# Designing a minibinder against a Microbacterium NAD(P)-binding domain-containing protein

Target sequence: MSPGRVVLVVGASGVLRPAAEILRDRGRVVVGVGRGVHPMPSGVAEVAVDARDAGALRDAIAPLRWVDALVYSGATSEGSLAVLQERTPGRTVHVRTLTDVGSGGRYALSRLQLGRTGDDARPWHSPQEISAAALAVLDDGVDRVLGIVDARRPGS

Starting binder sequence: SKKEYTKDEKELEKTLKELKEKVDDGEDFESIKKTLRKIAKLVEKVFKGKKEGKQILTAIDELKENGEKEWQNYDIFVDQVLYLIIMR

Predicted starting complex, target first:
């Protein structure tokens, strides 16, 4: 079994579940961070912690080593993102939701900004589409927007 | 200027956040469906006459039919509806 490069995936039991499955199938070692409520994909190691709590996350991942991190905004916090960025020697891919538009400081992160599909019949993207885009960012470090993002109004 | 929410928009926002917490906490599907029904009523008020309202109601119906095992879709749904409130 190849030792592979370890990827930490925050949201691996939820929105980023397809990304964790694909990474596993590509031969990466995947460590999923979730609350312990929803099952991880088979073959994905679990760290059971509420990743919105930066102190709890720091403690839970302290004994671990990884290369890259894939982080869903809805499963984390700004404080936890800072902890992950500090500890990740490779790429940290931050998957930002539409409610994140116009917020946040800038770190040396690779970003996927989620948007609207623009399709009235299917107005938002599937977890599969989100994961594919997130993995594309992980692969080349190029920031992406998935869909359409309207600018927030001044004063927001 | 800052967005001023109507009473119904505030209640919809609160209820969407409750839905996310219920799903994240692993509450039973009957409790989740009850919250989805409340969201549907609020959507009818907030998005009266708007195509976005129909889109959200269709999504709620799909979650009630398929959402017990597809918990990952709730977070996307909640975020999208919150965004639509902001953009009104």
């Amino acid at each position: 079994m190849s030792p592979g490069r370890v990827v930490l995936v925050v949201g691996a039991s939820g929105v980023l579940r397809p990304a964790a499955e694909i990474l596993r199938d590509r031969g990466r070692v995947v460590v999923g961070v979730g609350r312990g409520v929803h099952p991880m994909p088979s073959g994905v190691a679990e760290v059971a912690v509420d990743a919105r709590d930066a102190g709890a996350l720091r403690d839970a991942i302290a004994p671990l080593r990884w290369v890259d991190a894939l982080v869903y905004s809805g499963a984390t916090s700004e404080g936890s993102l800072a902890v992950l960025q500090e500890r990740t020697p490779g790429r940290t891919v931050h998957v930002r939701t539409l409610t994140d538009v116009g917020s946040g400081g800038r770190y040396a992160l690779s970003r996927l900004q989620l948007g609207r599909t623009g399709d009235d019949a299917r107005p938002w993207h599937s977890p599969q589409e989100i994961s594919a885009a997130a993995l594309a960012v992980l692969d080349d470090g190029v920031d992406r927007v998935l869909g359409i993002v309207d600018a927030r109004r001044p004063g927001s | 200027s800052k967005k001023e929410y109507t009473k119904d928009e505030k209640e919809l926002e609160k209820t969407l956040k409750e839905l996310k917490e219920k799903v994240d906490d692993g509450e039973d599907f009957e409790s989740i469906k009850k919250t989805l029904r409340k969201i549907a009523k609020l959507v009818e008020k907030v998005f009266k006459g708007k195509k976005e309202g129909k889109q959200i109601l269709t999504a709620i119906d799909e979650l009630k039919e398929n959402g017990e095992k597809e918990w990952q879709n709730y977070d996307i749904f909640v975020d999208q509806v919150l965004y639509l409130i902001i953009m009104r």

All structures and binding effects here were predicted, not measured, and may be mistaken.

## 1. Candidate K2->R

The change K2->R, in the binder's N-terminal loop, was predicted to have a neutral influence on binding. Lysine had only grazed target G155, and arginine grazed G155 and S156, so the position remained peripheral. Binder Y83 also lost its hydrogen bond to the backbone of target D150, at no apparent cost. The starting design remained the incumbent, the best design so far.

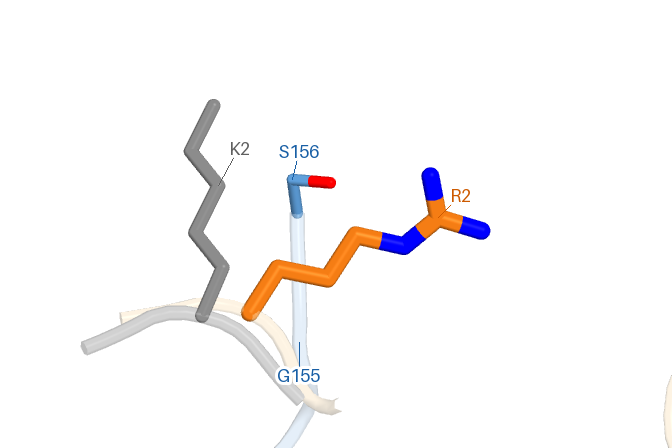
K2->R beside target G155 and S156, with the old side chain gray, the new one orange and target residues blue. Throughout, dashed lines are the polar contacts of just the one model drawn; the text goes by what most predictions agree on, which may be fewer bonds.

## 2. Candidate S1->A + Y83->K

The S1->A + Y83->K variant was predicted to engage the target far less strongly than the incumbent did, and was discarded. Position 1 gave up faint contact with target G155 and S156. In helix 4, K83 still lay against target L98 but lacked tyrosine's hydrogen bond to D150. Binder Q80 gained a hydrogen bond to target R116, while binder D79 stopped packing against target T99.

Since the D150 bond had also vanished in candidate 1, loss of the aromatic ring was a likelier cause, although neither change was tested alone.

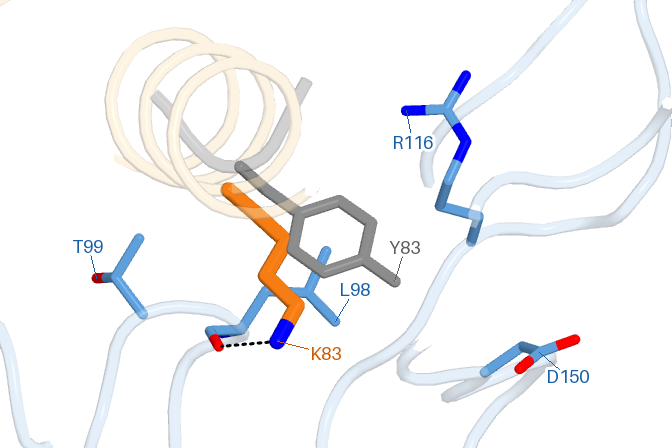
Y83->K with target L98, T99, R116 and D150.

## 3. Candidate D75->F + F77->S

For D75->F + F77->S, both in helix 4, the predicted verdict was a large loss. Binder D75 had packed against and hydrogen-bonded to target Y72, and binder F77 had rested on target W124. The variant could not be placed reliably on the target, so its contacts were unknown. Phenylalanine cannot supply aspartate's hydrogen bond, and serine offers little nonpolar surface, so either change could have been responsible. Neither was kept.

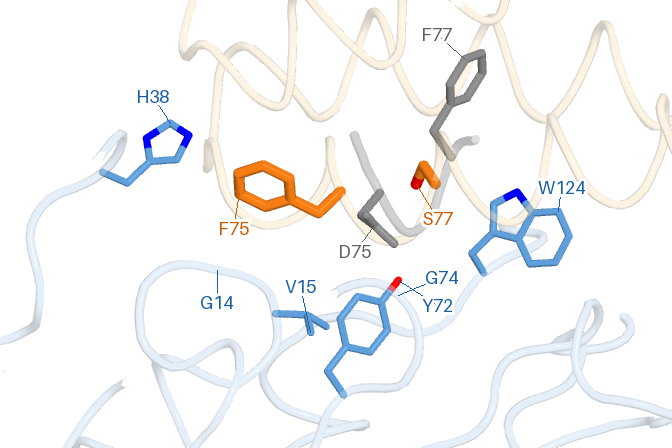
D75->F + F77->S with target residues including Y72 and W124.

## 4. Candidate Q72->M

The change Q72->M, within the binder's helix 4, was predicted to favor binding. Both side chains packed against target G14 and P127, and the only other difference was loss of the bond from binder Y83 to the target D150 backbone. Methionine is about as long as glutamine but lacks its polar amide, so it probably cost less to bury against glycine and proline. This candidate became the incumbent.

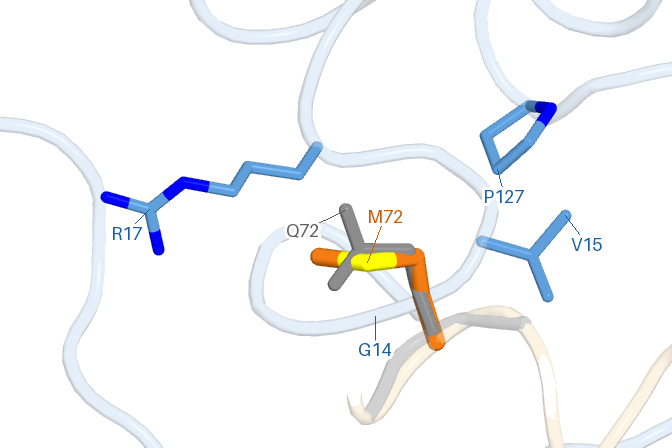
Q72->M with target G14, V15, R17 and P127.

## 5. Candidate D25->E

The D25->E variant was expected to engage the target about as strongly as the incumbent did. At the end of helix 1, aspartate had formed a salt bridge with target R35, whereas the longer glutamate merely brushed R35 and V37. Binder D24 also lost contact with that arginine. The bridge therefore seemed to contribute little, and the incumbent stood.

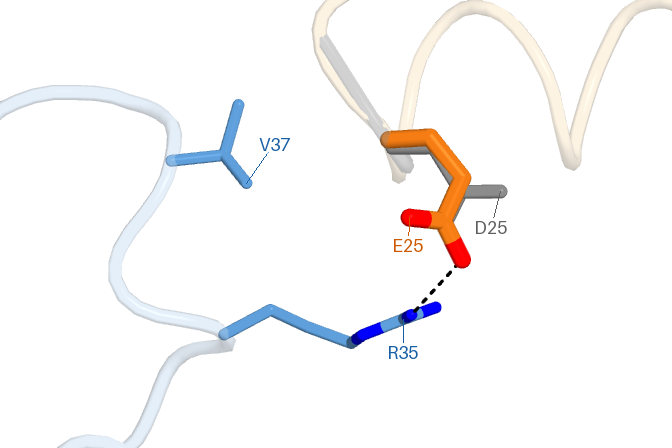
D25->E with target R35 and V37.

## 6. Candidate W71->P

With W71->P, the computed verdict was a loss, and the change was dropped. In helix 4, tryptophan had donated a hydrogen bond to the backbone of target S13 and covered H38 and P39. Proline kept only the H38 contact, and new packing of binder M72 and D75 against target V15 did not compensate. The missing donor and smaller ring were plausible causes, as was proline's constraint on the backbone.

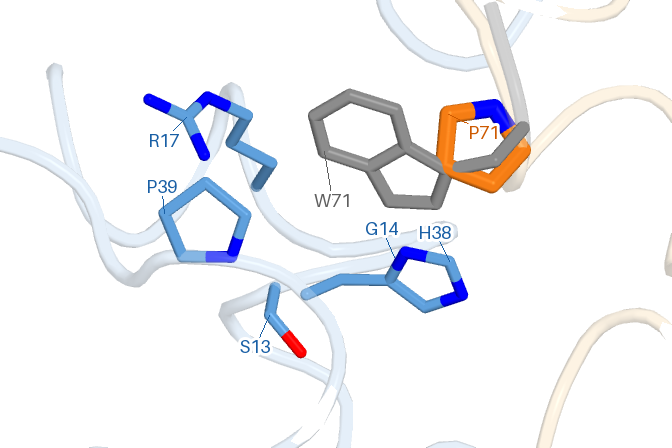
W71->P with target residues including S13, H38 and P39.

## 7. Candidate D79->S + L82->F

The changes D79->S + L82->F, within helix 4, were predicted to disfavor binding strongly, and were rejected. Binder D79 had hydrogen-bonded to the side chains of target T97 and T99 and the backbones of L98 and T99. Serine, shorter and uncharged, only packed against T97.

Binder F82 pressed on target T99, which leucine had hardly reached, and binder Y83 regained its bond to the target D150 backbone. Loss of the aspartate network was the likeliest explanation, though phenylalanine's effect was not separated from it.

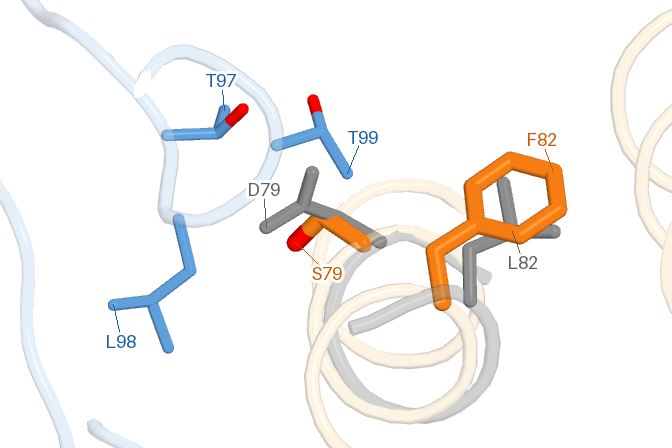
D79->S + L82->F with target T97, L98 and T99.

## 8. Candidate W71->Y

In the model, the W71->Y variant engaged the target about as strongly as the incumbent did, so W71 stayed. Tyrosine preserved the hydrogen bond to the target S13 backbone and the packing on H38, but lost P39. Read alongside candidate 6, this suggested that an aromatic ring bearing a donor suited the site and that the P39 contact was dispensable.

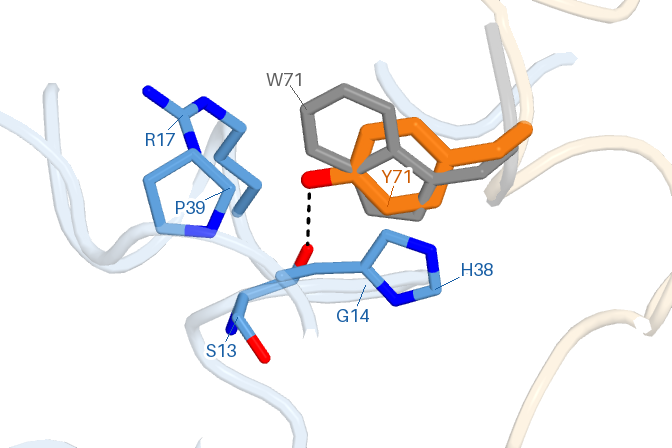
W71->Y with target residues including S13, H38 and P39.

## 9. Candidate G26->E

For G26->E, in the loop after helix 1, the predicted verdict was a large loss. Glycine had scarcely met target V37. Glutamate packed against V37 and H38, while binder E21 lost its salt bridge to target R35. Added contact was thus no guarantee of improvement. The turn may have needed glycine's backbone freedom, or a charge may have been poorly tolerated against valine. G26 was retained.

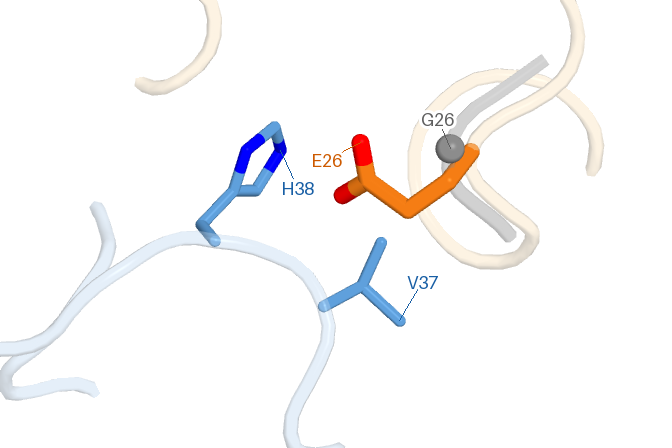
G26->E with target V37 and H38.

## 10. Candidate K51->R

The change K51->R, within helix 3, had a neutral influence on predicted binding. Arginine reproduced lysine's packing and salt bridge with target D120, suggesting that either long, positive side chain would serve. Binder Y83 lost a hydrogen bond to target D150, again without evident penalty. The incumbent was unchanged.

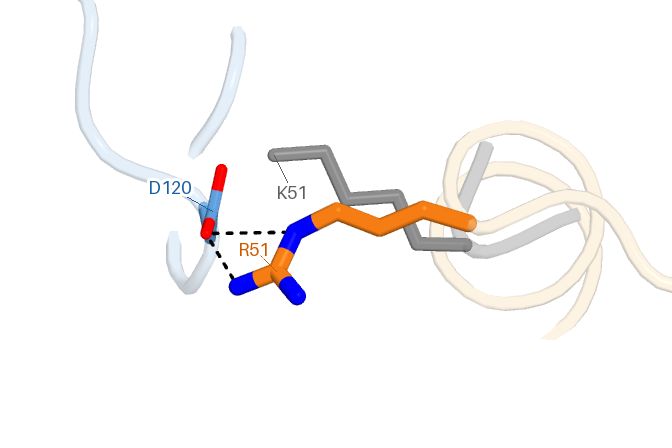
K51->R with target D120.

## 11. Candidate F77->Q + I86->K

The F77->Q + I86->K variant was computed to engage the target far less strongly than the incumbent did, and was set aside. In helix 4, Q77 packed against target W124, which F77 only skimmed in the incumbent. I86 had packed against target R152, but K86 found no stable partner, perhaps because like charges repel.

Binder W71, M72 and N73 gained packing on target S13, R17 and P127, respectively. However, W71 lost target P39 and its bond to S13, and binder Q55 lost its bond to the target D120 backbone. Such scattered effects suggested a shifted fit, attributable to neither change alone.

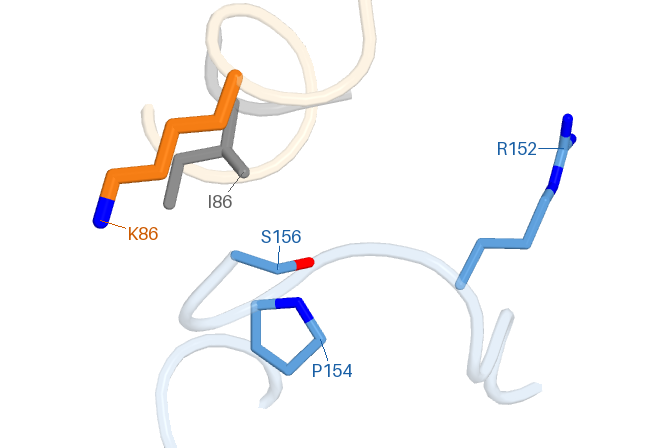
I86->K with target R152, P154 and S156.

## 12. Candidate A59->R

With A59->R, the predicted verdict was neutral, and alanine was kept. Both residues packed against target W124 from helix 3. Binder D75 and Q80 gained contact with target V15 and L98, respectively, while binder I76, D79 and Y83 lost interactions with target W124, T99 and D150. The larger side chain appeared to redistribute contacts without net benefit.

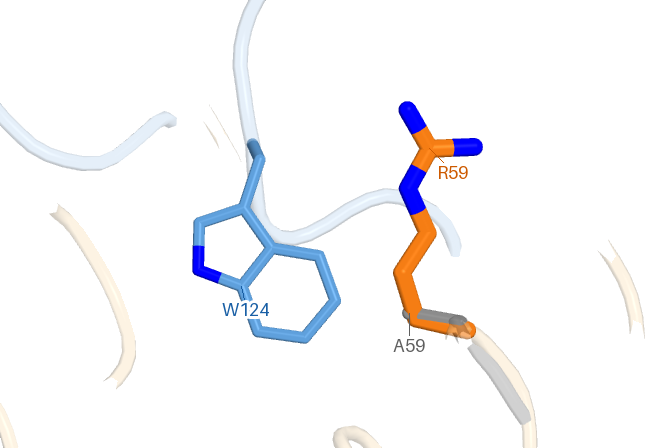
A59->R with target W124.

## 13. Candidate D25->P

The change D25->P, within helix 1, was expected to disfavor binding strongly, and was not adopted. Proline lost the salt bridge to target R35 and only skirted V37. Binder D24 also left target R35, while binder M87 gained packing on target R152. Glutamate had lost the same R35 contacts harmlessly, so the likelier problem was proline itself, which lacks a backbone NH and could have distorted the helix end.

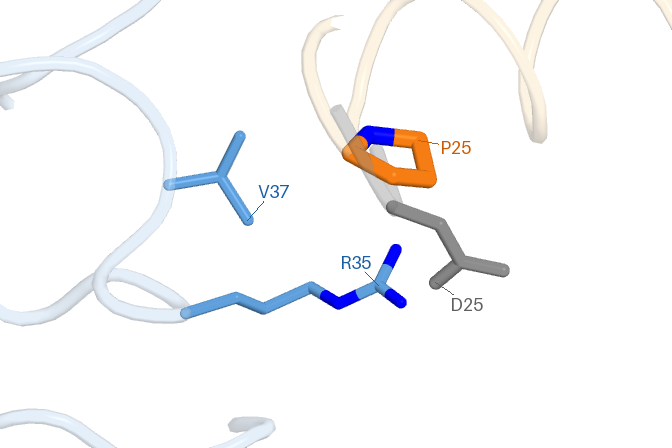
D25->P with target R35 and V37.

## 14. Candidate M72->Q + N73->Y

The M72->Q + N73->Y variant was predicted to engage the target less strongly than the incumbent did, and neither change was kept. In helix 4, Q72 retained methionine's contacts with target G14 and P127. Y73 packed against target S126 and P127, whereas asparagine had only brushed P127. Given candidate 4, restoring the polar amide at position 72 probably outweighed anything the new ring offered.

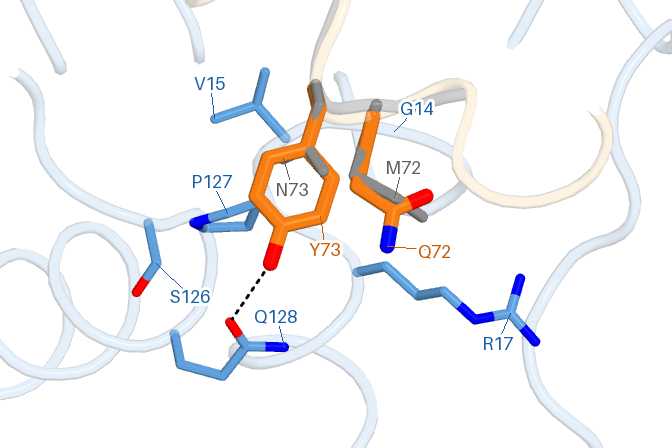
M72->Q + N73->Y with target residues including G14, S126 and P127.

## 15. Candidate N73->Y + Q80->Y

For N73->Y + Q80->Y, the computed verdict was a gain, and both changes entered the new incumbent. Binder Y73 settled against target P127. Further along helix 4, Q80 had packed only on target W124, but Y80 reached L98, R116 and P123 as well. Binder I76 gained target V15, while binder E21 and D24 lost target R35, and binder D79 lost packing on target T99.

Aromatic rings pack well against proline, leucine, tryptophan and arginine, which plausibly explained the gain. Neither tyrosine's share was isolated.

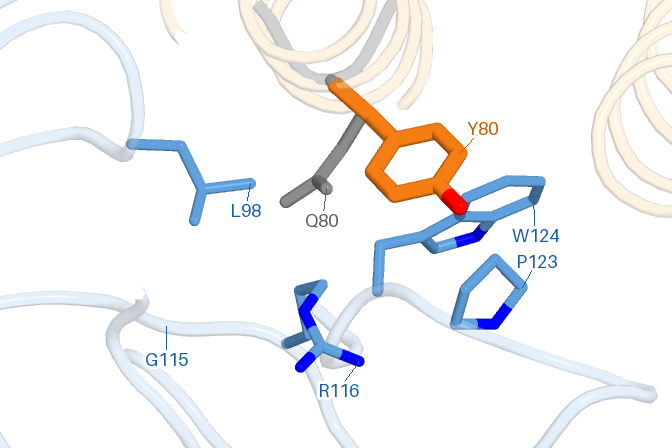
Q80->Y with target residues including L98, R116, P123 and W124.

## 16. Candidate V23->L + Y73->N

The changes V23->L + Y73->N, in helices 1 and 4, were predicted to disfavor binding, and were discarded. Leucine, like valine, made only glancing contact with target V37 and H38. Asparagine gave up most of tyrosine's contact with target P127. Binder E21 lost its salt bridge to target R52, and binder Y80 left target L98, although binder D24 regained target R35 and binder M72 and D75 reached target V15. The result was consistent with a useful Y73, but L23 could also have contributed.

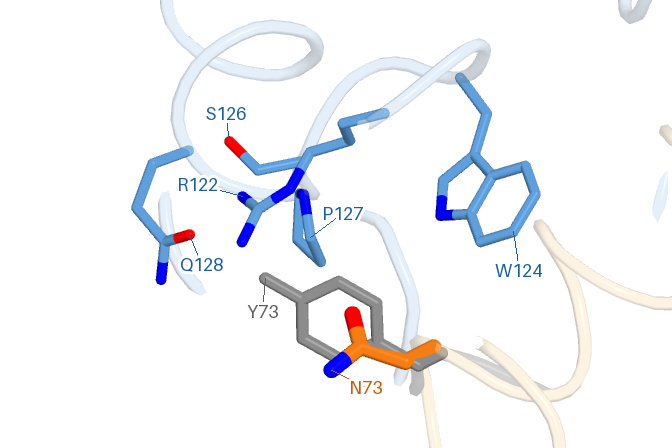
Y73->N with target residues including W124, S126 and P127.

## 17. Candidate E21->D

The E21->D variant was modelled as engaging the target about as strongly as the incumbent did. From helix 1, the shorter aspartate still formed a salt bridge with target R52, so either acid appeared adequate. E21 was retained.

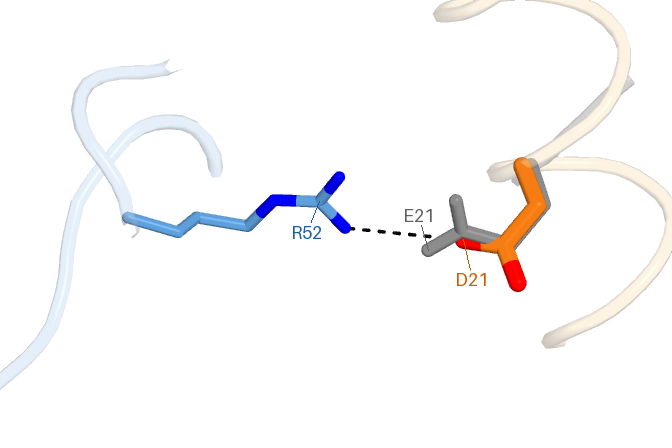
E21->D with target R52.

## 18. Candidate D25->K

With D25->K, the predicted verdict was neutral, and the incumbent stood. Lysine lost the salt bridge to target R35 and only grazed R35 and V37, but binder E21 picked up a bridge to that arginine. This compensation may have helped position 25 tolerate even a reversal of charge.

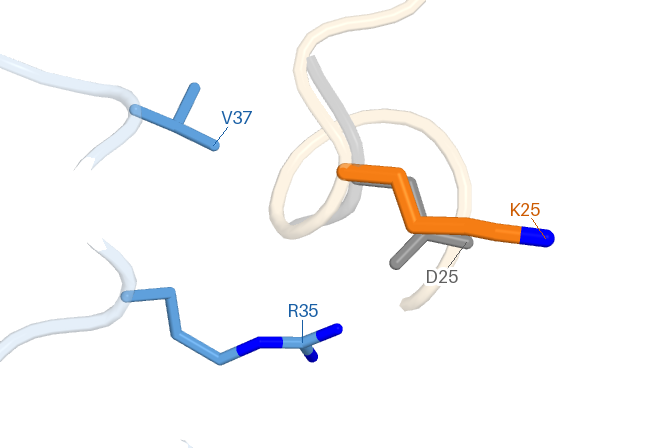
D25->K with target R35 and V37.

## The final design and what the target wants

The best design was candidate 15, carrying Q72->M + N73->Y + Q80->Y. It had a confidently modelled interface and was predicted to bind better than the starting design.

Final binder sequence: SKKEYTKDEKELEKTLKELKEKVDDGEDFESIKKTLRKIAKLVEKVFKGKKEGKQILTAIDELKENGEKEWMYYDIFVDYVLYLIIMR

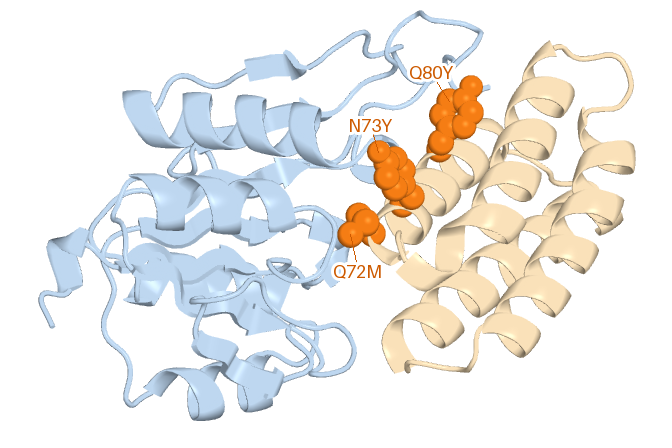
The final complex, with the target pale blue, the binder pale orange and side chains that differ from the start as orange spheres.

Binder helix 4 carried most of the interface. The predictions favored methionine over glutamine at position 72, against target G14 and P127, and favored the pair of Y73 on target P127 and Y80 among target L98, R116, P123 and W124. Position 71 suited an aromatic donor to the target S13 backbone. Binder I76, never varied, supplied nonpolar packing against target V15, W124, P127 and I130.

Paired changes gave less direct support for keeping binder D79 at target T97 to T99, D75 at target Y72 and Y83 at target L98, along with binder F77 and I86. Outside helix 4, either acid served at position 21, facing target R52, and lysine or arginine at position 51, facing target D120. Positions 2, 25 and 59 tolerated some changes without gain.

The predictions argued against proline at binder position 25 or 71 and glutamate in place of G26. Overall, they favored added nonpolar and aromatic packing along helix 4, with its hydrogen bonds to target S13, Y72 and the T97 to T99 loop left intact.